The binder covers a mixed patch of the bacterial UPF0235 protein BJP36_29955, where strands rich in charged residues lie beside a helix, the loop that follows it and the end of the chain. Hydrophobic side chains are scattered among the charges.

The target sequence is: MKRRVQVKPNSKHQKIEDSDDGTLKVHLKSPPVDGKANQELIELLAQRFKVPKSRIQIKSGLSSRNKLIEINTNA

The binder is a nanobody (VHH), which starts as: EVQLVESGGGLVQPGGSLTLSCAASGFTFSRTWMAWYRQAPGKKRELVAFIDSAGNTAYMDSVKGRFTISRDNAKNSVYLQMNSLRAEDTAVYYCAALLRSRIEPSWGQGTLVTVSS

Computed backbone of the complex, before any changes:
């Protein structure tokens, strides 16, 4: 399953919101340093979908607020 | 308060069919992503099927083509049609709501499915 994600770093609280167009808006506490924000995003989505972190892959946009994420549902 | 009540579990022979139902309340169902998870004894809970608010679905590979997730927004209900059941499908099945205001899924109590000859 693939989803577009818009990341909002430096937020006070972690939050996940659905947009009307199917994009996930994900608020992260981490600064926009790709390694930290990307790690937090993967951890948060793994918690959201209750899957191991290895099931969450950033397919594009590693250094961008606009990312394509794959959630592998193959347990 | 979020409530998810699963029903329809039971004992079924291999190759058989079963329909699980989940009645939901306490949140805006039509805007909420829903899923079925399962947990076999001694194993981790795993995602089986997913349906978003627009009706798009995804399945784990081992159930694809055998299981169908569906929703009825008028009845605040989500369903799992399980066909061609195998012994490996034996598990407690959980309805889950992926609420916008929460990171973790909200869970039902589970319904047991046993596939045995």
């Amino acid at each position: 399953m693939k989803r577009r994600v818009q990341v909002k770093p430096n937020s006070k609280h972690q939050k996940i919101e659905d947009s009307d167009d199917g994009t996930l808006k994900v608020h992260l506490k981490s600064p926009p340093v790709d390694g930290k924000a990307n790690q937090e995003l993967i951890e948060l989505l793994a918690q959201r979908f209750k899957v191991p972190k290895s099931r969450i892959q950033i397919k594009s946009g590693l250094s961008s607020r606009n990312k394509l994420i794959e959630i592998n549902t193959n347990a | 308060e979020v409530q998810l009540v699963e029903s329809g579990g039971g004992l079924v022979q291999p190759g058989g069919s079963l329909t699980l139902s989940c009645a939901a309340s306490g949140f805006t169902f039509s805007r909420t992503w829903m899923a079925w998870y399962r947990q076999a004894p001694g194993k981790k809970r795993e995602l089986v099927a997913f349906i978003d608010s627009a009706g798009n679905t995804a399945y784990m590979d081992s159930v694809k083509g055998r299981f169908t997730i569906s929703r009825d927004n008028a009845k605040n209900s989500v369903y799992l049609q399980m066909n061609s059941l195998r012994a490996e499908d034996t598990a407690v099945y959980y309805c889950a709501a992926l609420l916008r205001s929460r990171i973790e899924p909200s869970w039902g109590q589970g319904t047991l499915v046993t596939v045995s000859s």

Every structure and every effect on binding described here is computed, and none is measured. Residues are numbered sequentially along each chain, without an antibody numbering scheme. Each mutant is made from the baseline, the best design so far, and compared with it.

F50->W + E104->Q underperforms the starting design in silico. The pair enlarges an aromatic side chain in CDR2 and removes a negative charge from CDR3. Neither the start nor the mutant can be placed reliably on the target, so contacts cannot explain the difference. Both substitutions are dropped.

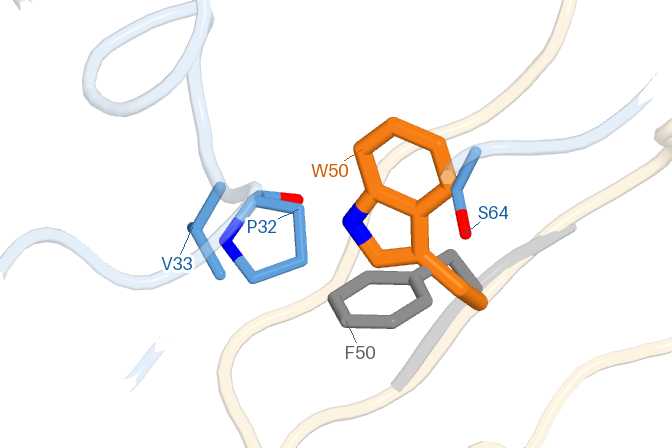
F50->W near target P32, V33 and S64, with the old binder laid onto the new pose; in close-ups the old side chain is gray, the new one orange and target residues blue. These views use one predicted model apiece and draw its polar contacts as dashes; only those that persist from model to model count as bonds in the text.

W33->D + I103->L also gives weaker predicted binding. A large CDR1 aromatic becomes a small acid, while a CDR3 side chain changes its branching. The binding position is still uncertain and the two effects cannot be separated, so the start remains the baseline.

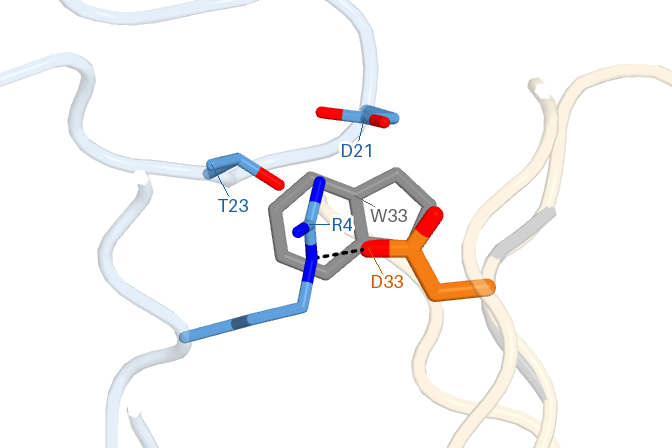
W33->D near target R4, D21 and T23, with the old binder laid onto the new pose.

S101->Y outperforms the start in silico and becomes the baseline. The nanobody now takes a well-defined position, with the new CDR3 tyrosine resting against target K15 and E17. Both of these strand residues have carbon stems beneath their charged tips, and a broad ring can plausibly cover them where serine is too small.

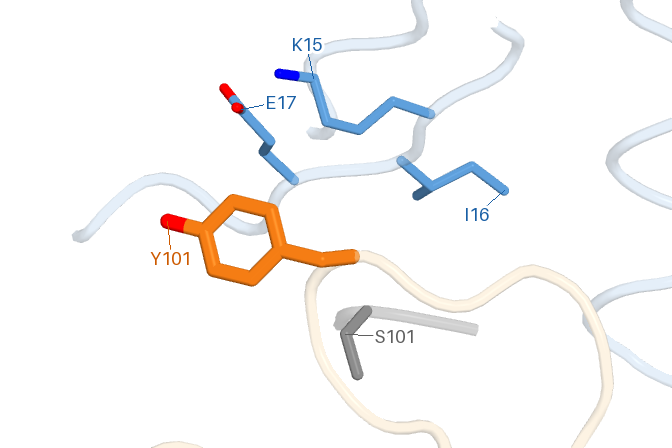
S101->Y beside target K15, I16 and E17.

With R100->W, predicted binding is much weaker. In the baseline, this CDR3 arginine lies against target D18 and hydrogen-bonds to its backbone. With tryptophan, the complex has no dependable arrangement. A rigid double ring may fit poorly so close to the strand, and arginine stays.

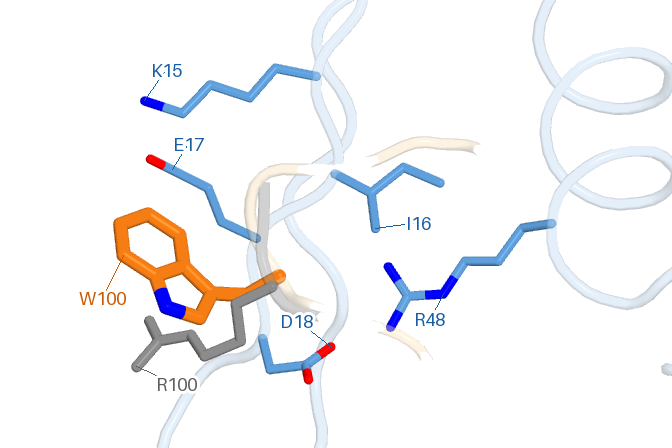
R100->W with target K15, I16, E17, D18 and R48.

I103->P underperforms by a wide margin in silico and is discarded. The CDR3 isoleucine sits between a target strand and helix, touching I16, L44 and Q47, whereas the mutant has no clear placement. Proline has less reach and restricts the backbone, and either could spoil that fit.

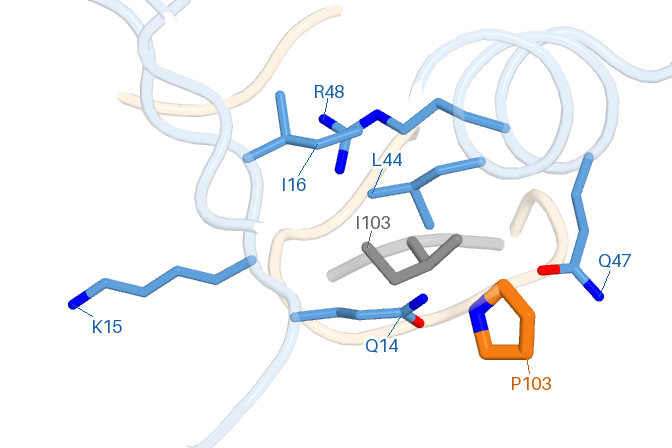
I103->P with target Q14, K15, I16, L44, Q47 and R48.

W33->D, this time alone, makes predicted binding far weaker. The CDR1 tryptophan spans target R3, D18, L24 and F49, and with aspartate the binding mode becomes uncertain. An acid might pair with that arginine, but it would also face another acid and hydrophobic side chains, which probably costs more. The baseline is unchanged.

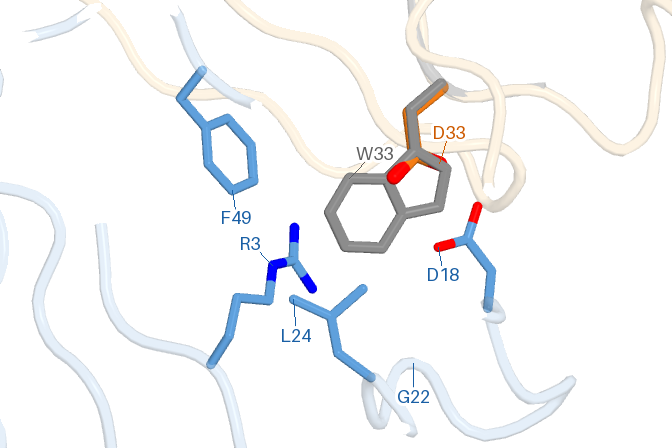
W33->D with target R3, D18, G22, L24 and F49, the mutant laid onto the earlier design's pose.

L98->P falls far below the baseline in silico. This CDR3 leucine hydrogen-bonds through its backbone to target R48 and leans on target F49. Proline could disturb both the backbone geometry and the packing, and the mutant no longer docks convincingly. Leucine is retained.

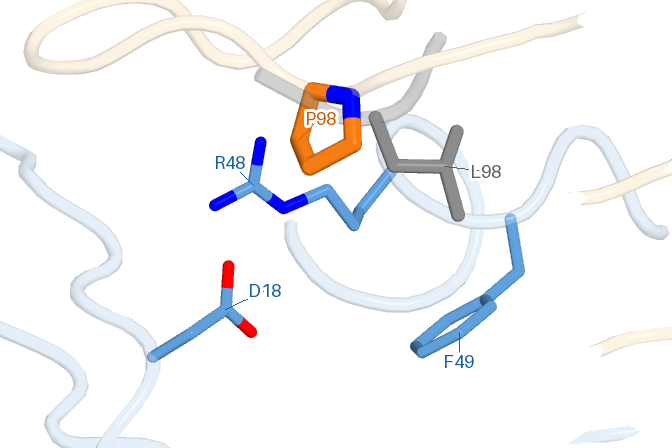
L98->P near target D18, R48 and F49.

L98->Q likewise leaves predicted binding much weaker and is set aside. Glutamine could in principle keep the backbone bond to target R48, yet the placement is again unreliable. Taken with the proline result, this suggests that leucine's hydrophobic contact with target F49 matters in its own right.

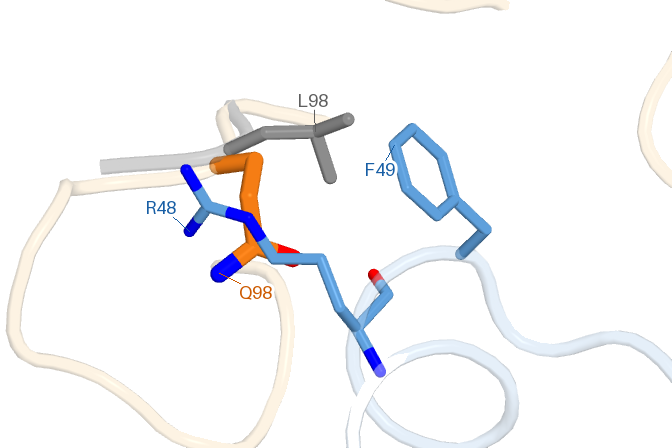
L98->Q near target R48 and F49, the mutant laid onto the earlier design's pose.

D52->Y + Y101->P underperforms in silico, and neither substitution is kept. The first removes the CDR2 acid that forms a salt bridge with target R3, and the second removes the ring covering target K15 and E17. No trustworthy pose emerges, and either loss could be responsible.

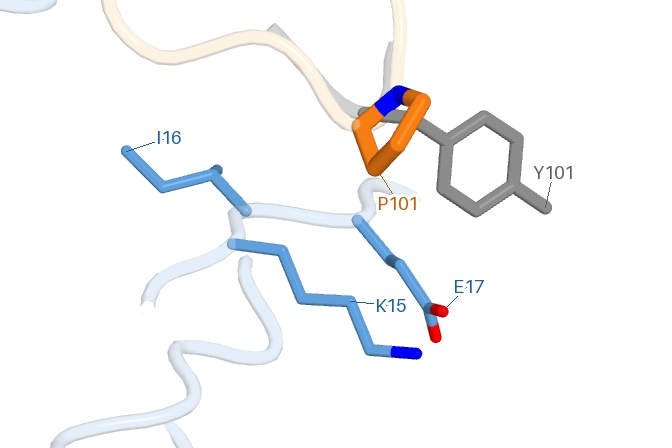
Y101->P beside target K15, I16 and E17.

For I103->T, predicted binding is far weaker, so isoleucine stays. Threonine keeps the branch next to the backbone but is shorter and polar. The defined fit against target I16, L44 and Q47 gives way to an uncertain pose, which suggests that this spot needs nonpolar bulk.

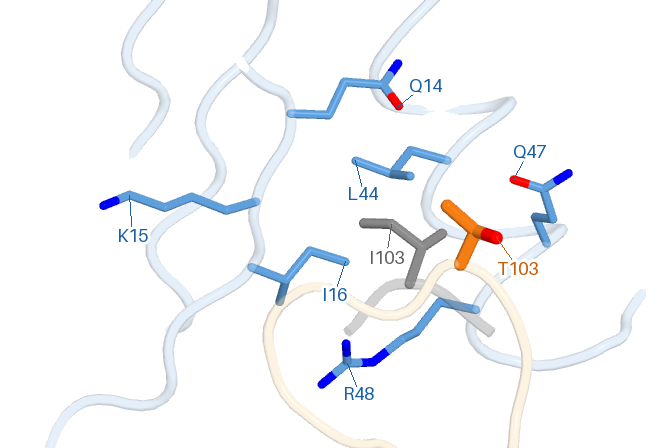
I103->T with target Q14, K15, I16, L44, Q47 and R48.

F50->D underperforms heavily in silico and is dropped. The binder's CDR2 phenylalanine contacts target M1 and F49, both hydrophobic. Aspartate covers less surface and is costly to take out of water, a likely reason why the mutant finds no settled position.

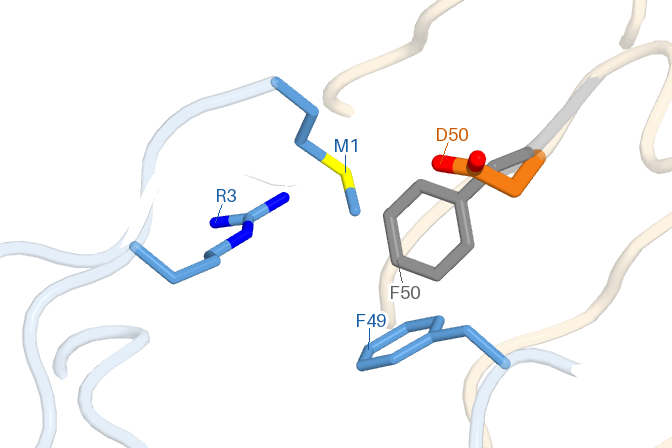
F50->D with target M1, R3 and F49, the mutant laid onto the earlier design's pose.

W33->M + Y59->S gives stronger predicted binding, and both substitutions enter the baseline. Where tryptophan touches target R3, D18, L24 and F49, methionine touches M1 and F49, so its contacts are now wholly with hydrophobic residues. In CDR2, binder position 59 goes from a backbone hydrogen bond with target T73 to only a glancing contact. Elsewhere, binder M60 gains packing against target R55, and binder L98 against target R48. Smaller side chains may let the surfaces settle together, though neither substitution can be credited alone.

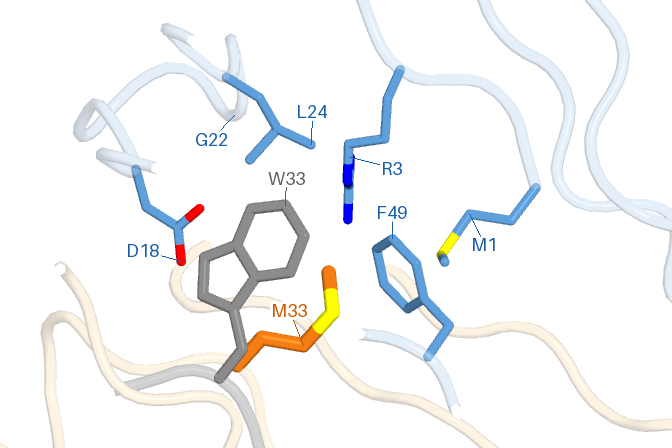
W33->M with target M1, R3, D18, G22, L24 and F49.

R100->S outperforms this baseline in silico and is carried forward. Serine keeps both the contact with target D18 and the hydrogen bond to its backbone, and binder I103 now also reaches target K15. Arginine's length and charge thus seem unnecessary. Together with the tryptophan result, this suggests that a small residue helps CDR3 lie along the strand.

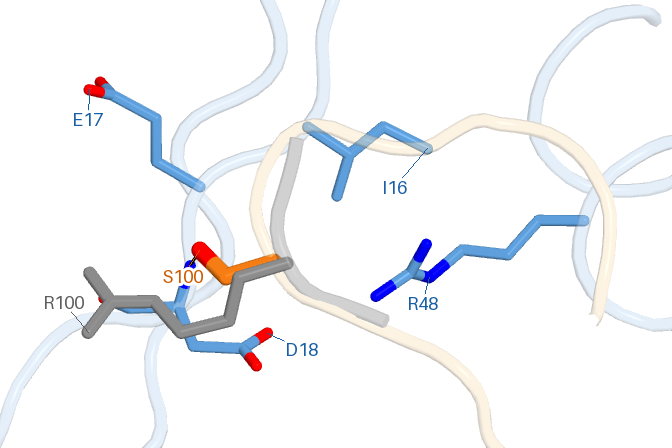
R100->S with target I16, E17, D18 and R48.

I103->L leaves predicted binding about the same. Leucine keeps target K15, I16 and L44, exchanges Q47 for Q14, and adds a backbone-to-backbone hydrogen bond with target R48. Next door, binder E104 gives up its salt bridge with target K50 to touch and hydrogen-bond to target Q47. The gains and losses appear to cancel, and the baseline keeps isoleucine.

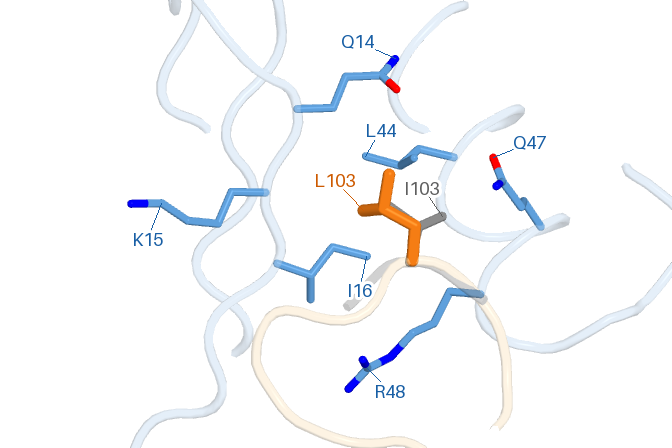
I103->L with target Q14, K15, I16, L44, Q47 and R48.

R102->K performs on a par with the baseline in silico and is not adopted. Either CDR3 residue hydrogen-bonds to target R48 through its own backbone, so exchanging one long, positive side chain for another would be expected to matter little.

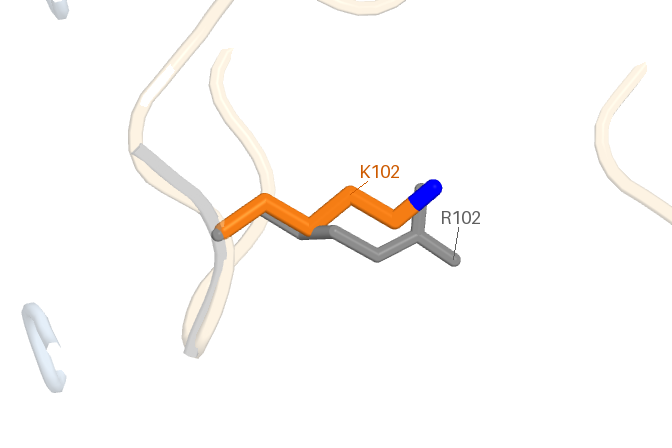
R102->K, with no target residue close enough to be drawn.

Y101->L + E104->H strengthens predicted binding, and the pair joins the baseline. By this stage the tyrosine makes a backbone-to-backbone hydrogen bond with target I16, and both touches and hydrogen-bonds to target E17. Leucine preserves all of this except the hydrogen bond to E17. Histidine trades the glutamate's salt bridge with target K50 for packing against target Q47, and binder I103 picks up target Q14. Neither the aromatic ring nor that salt bridge appears essential, but which substitution brings the gain is unresolved.

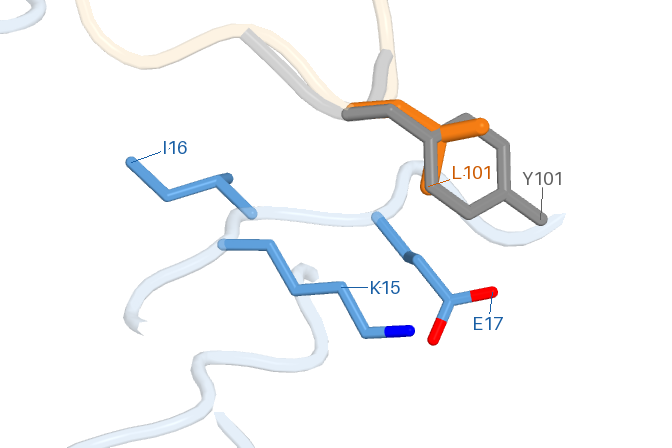
Y101->L beside target K15, I16 and E17.

S100->R underperforms sharply in silico, so serine stays. The restored arginine keeps the interactions with target D18 and even adds a salt bridge to target D20, but the binder's framework Y37 loses its packing against target F49. The larger residue may alter how the nanobody sits, at a cost that an extra charge pair does not repay. This agrees with the earlier preference for a small side chain here.

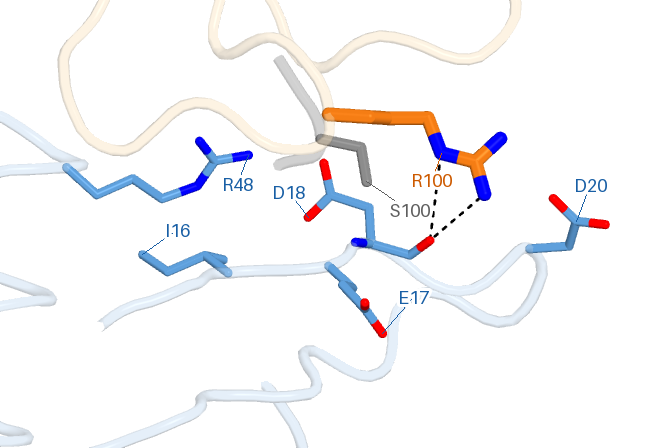
S100->R with target I16, E17, D18, D20 and R48.

With A58->G + L101->S, predicted binding is much weaker, and both are rejected. Without its methyl group, CDR2 position 58 only grazes target M1. Serine at binder position 101 holds no lasting contact, losing leucine's backbone bond to target I16 and its packing against E17. The nanobody shifts, separating binder R31 from its salt-bridge partner, target D20, and binder F50 from target I71 and T73. The result fits the earlier benefit of replacing serine at 101, although the glycine may contribute too.

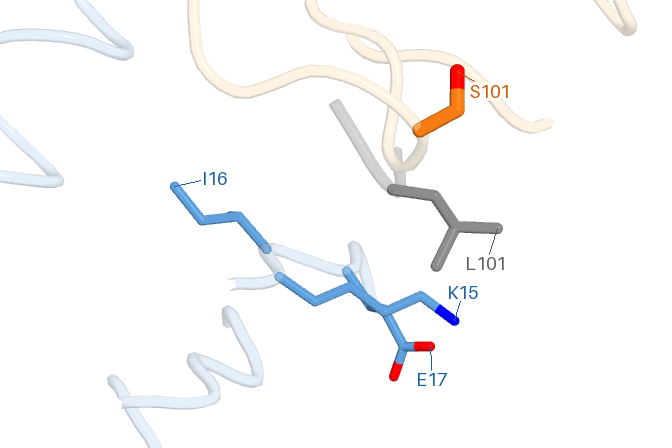
L101->S beside target K15, I16 and E17.

The best design overall carries W33->M + Y59->S + R100->S + S101->L + E104->H. It far outperforms the start in silico, and its interface is predicted with confidence.

Its sequence is: EVQLVESGGGLVQPGGSLTLSCAASGFTFSRTMMAWYRQAPGKKRELVAFIDSAGNTASMDSVKGRFTISRDNAKNSVYLQMNSLRAEDTAVYYCAALLSLRIHPSWGQGTLVTVSS

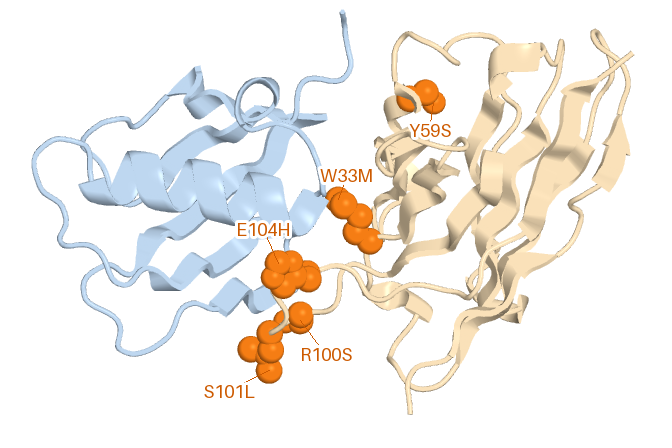
The whole final complex, with the target pale blue, the binder pale orange and the side chains that differ from the start as orange spheres.

Against this target, the predictions favor a binder that surrounds target F49 and M1 with nonpolar side chains. Binder M33, Y37 and L98 meet the phenylalanine, while binder F50 and A58 meet the methionine. Matched charges accompany this core, with binder D52 paired to target R3 and binder R31 to target D20. Binder S59, M60, D61 and K64 hold the target's tail from T73 to A75. These charge pairs and tail contacts appear in the final model, but no single substitution tests them.

In CDR3, the predictions favor a small residue at 100 against target D18, a larger one with a nonpolar surface, such as leucine or tyrosine, at 101 over target E17, and isoleucine or leucine at 103 against target L44. Histidine at 104, beside target Q47, is supported only in combination with leucine at 101. The loop's backbone also carries the interface, bonding to target R48 from positions 98, 99 and 102 and to target I16 from 101, and either arginine or lysine serves at 102.

The predictions argue against aspartate at binder positions 33 and 50, proline or polar side chains at 98 and 103, bulk at 100 and serine at 101. They also suggest caution over any new salt bridge that comes at the expense of packing around target F49.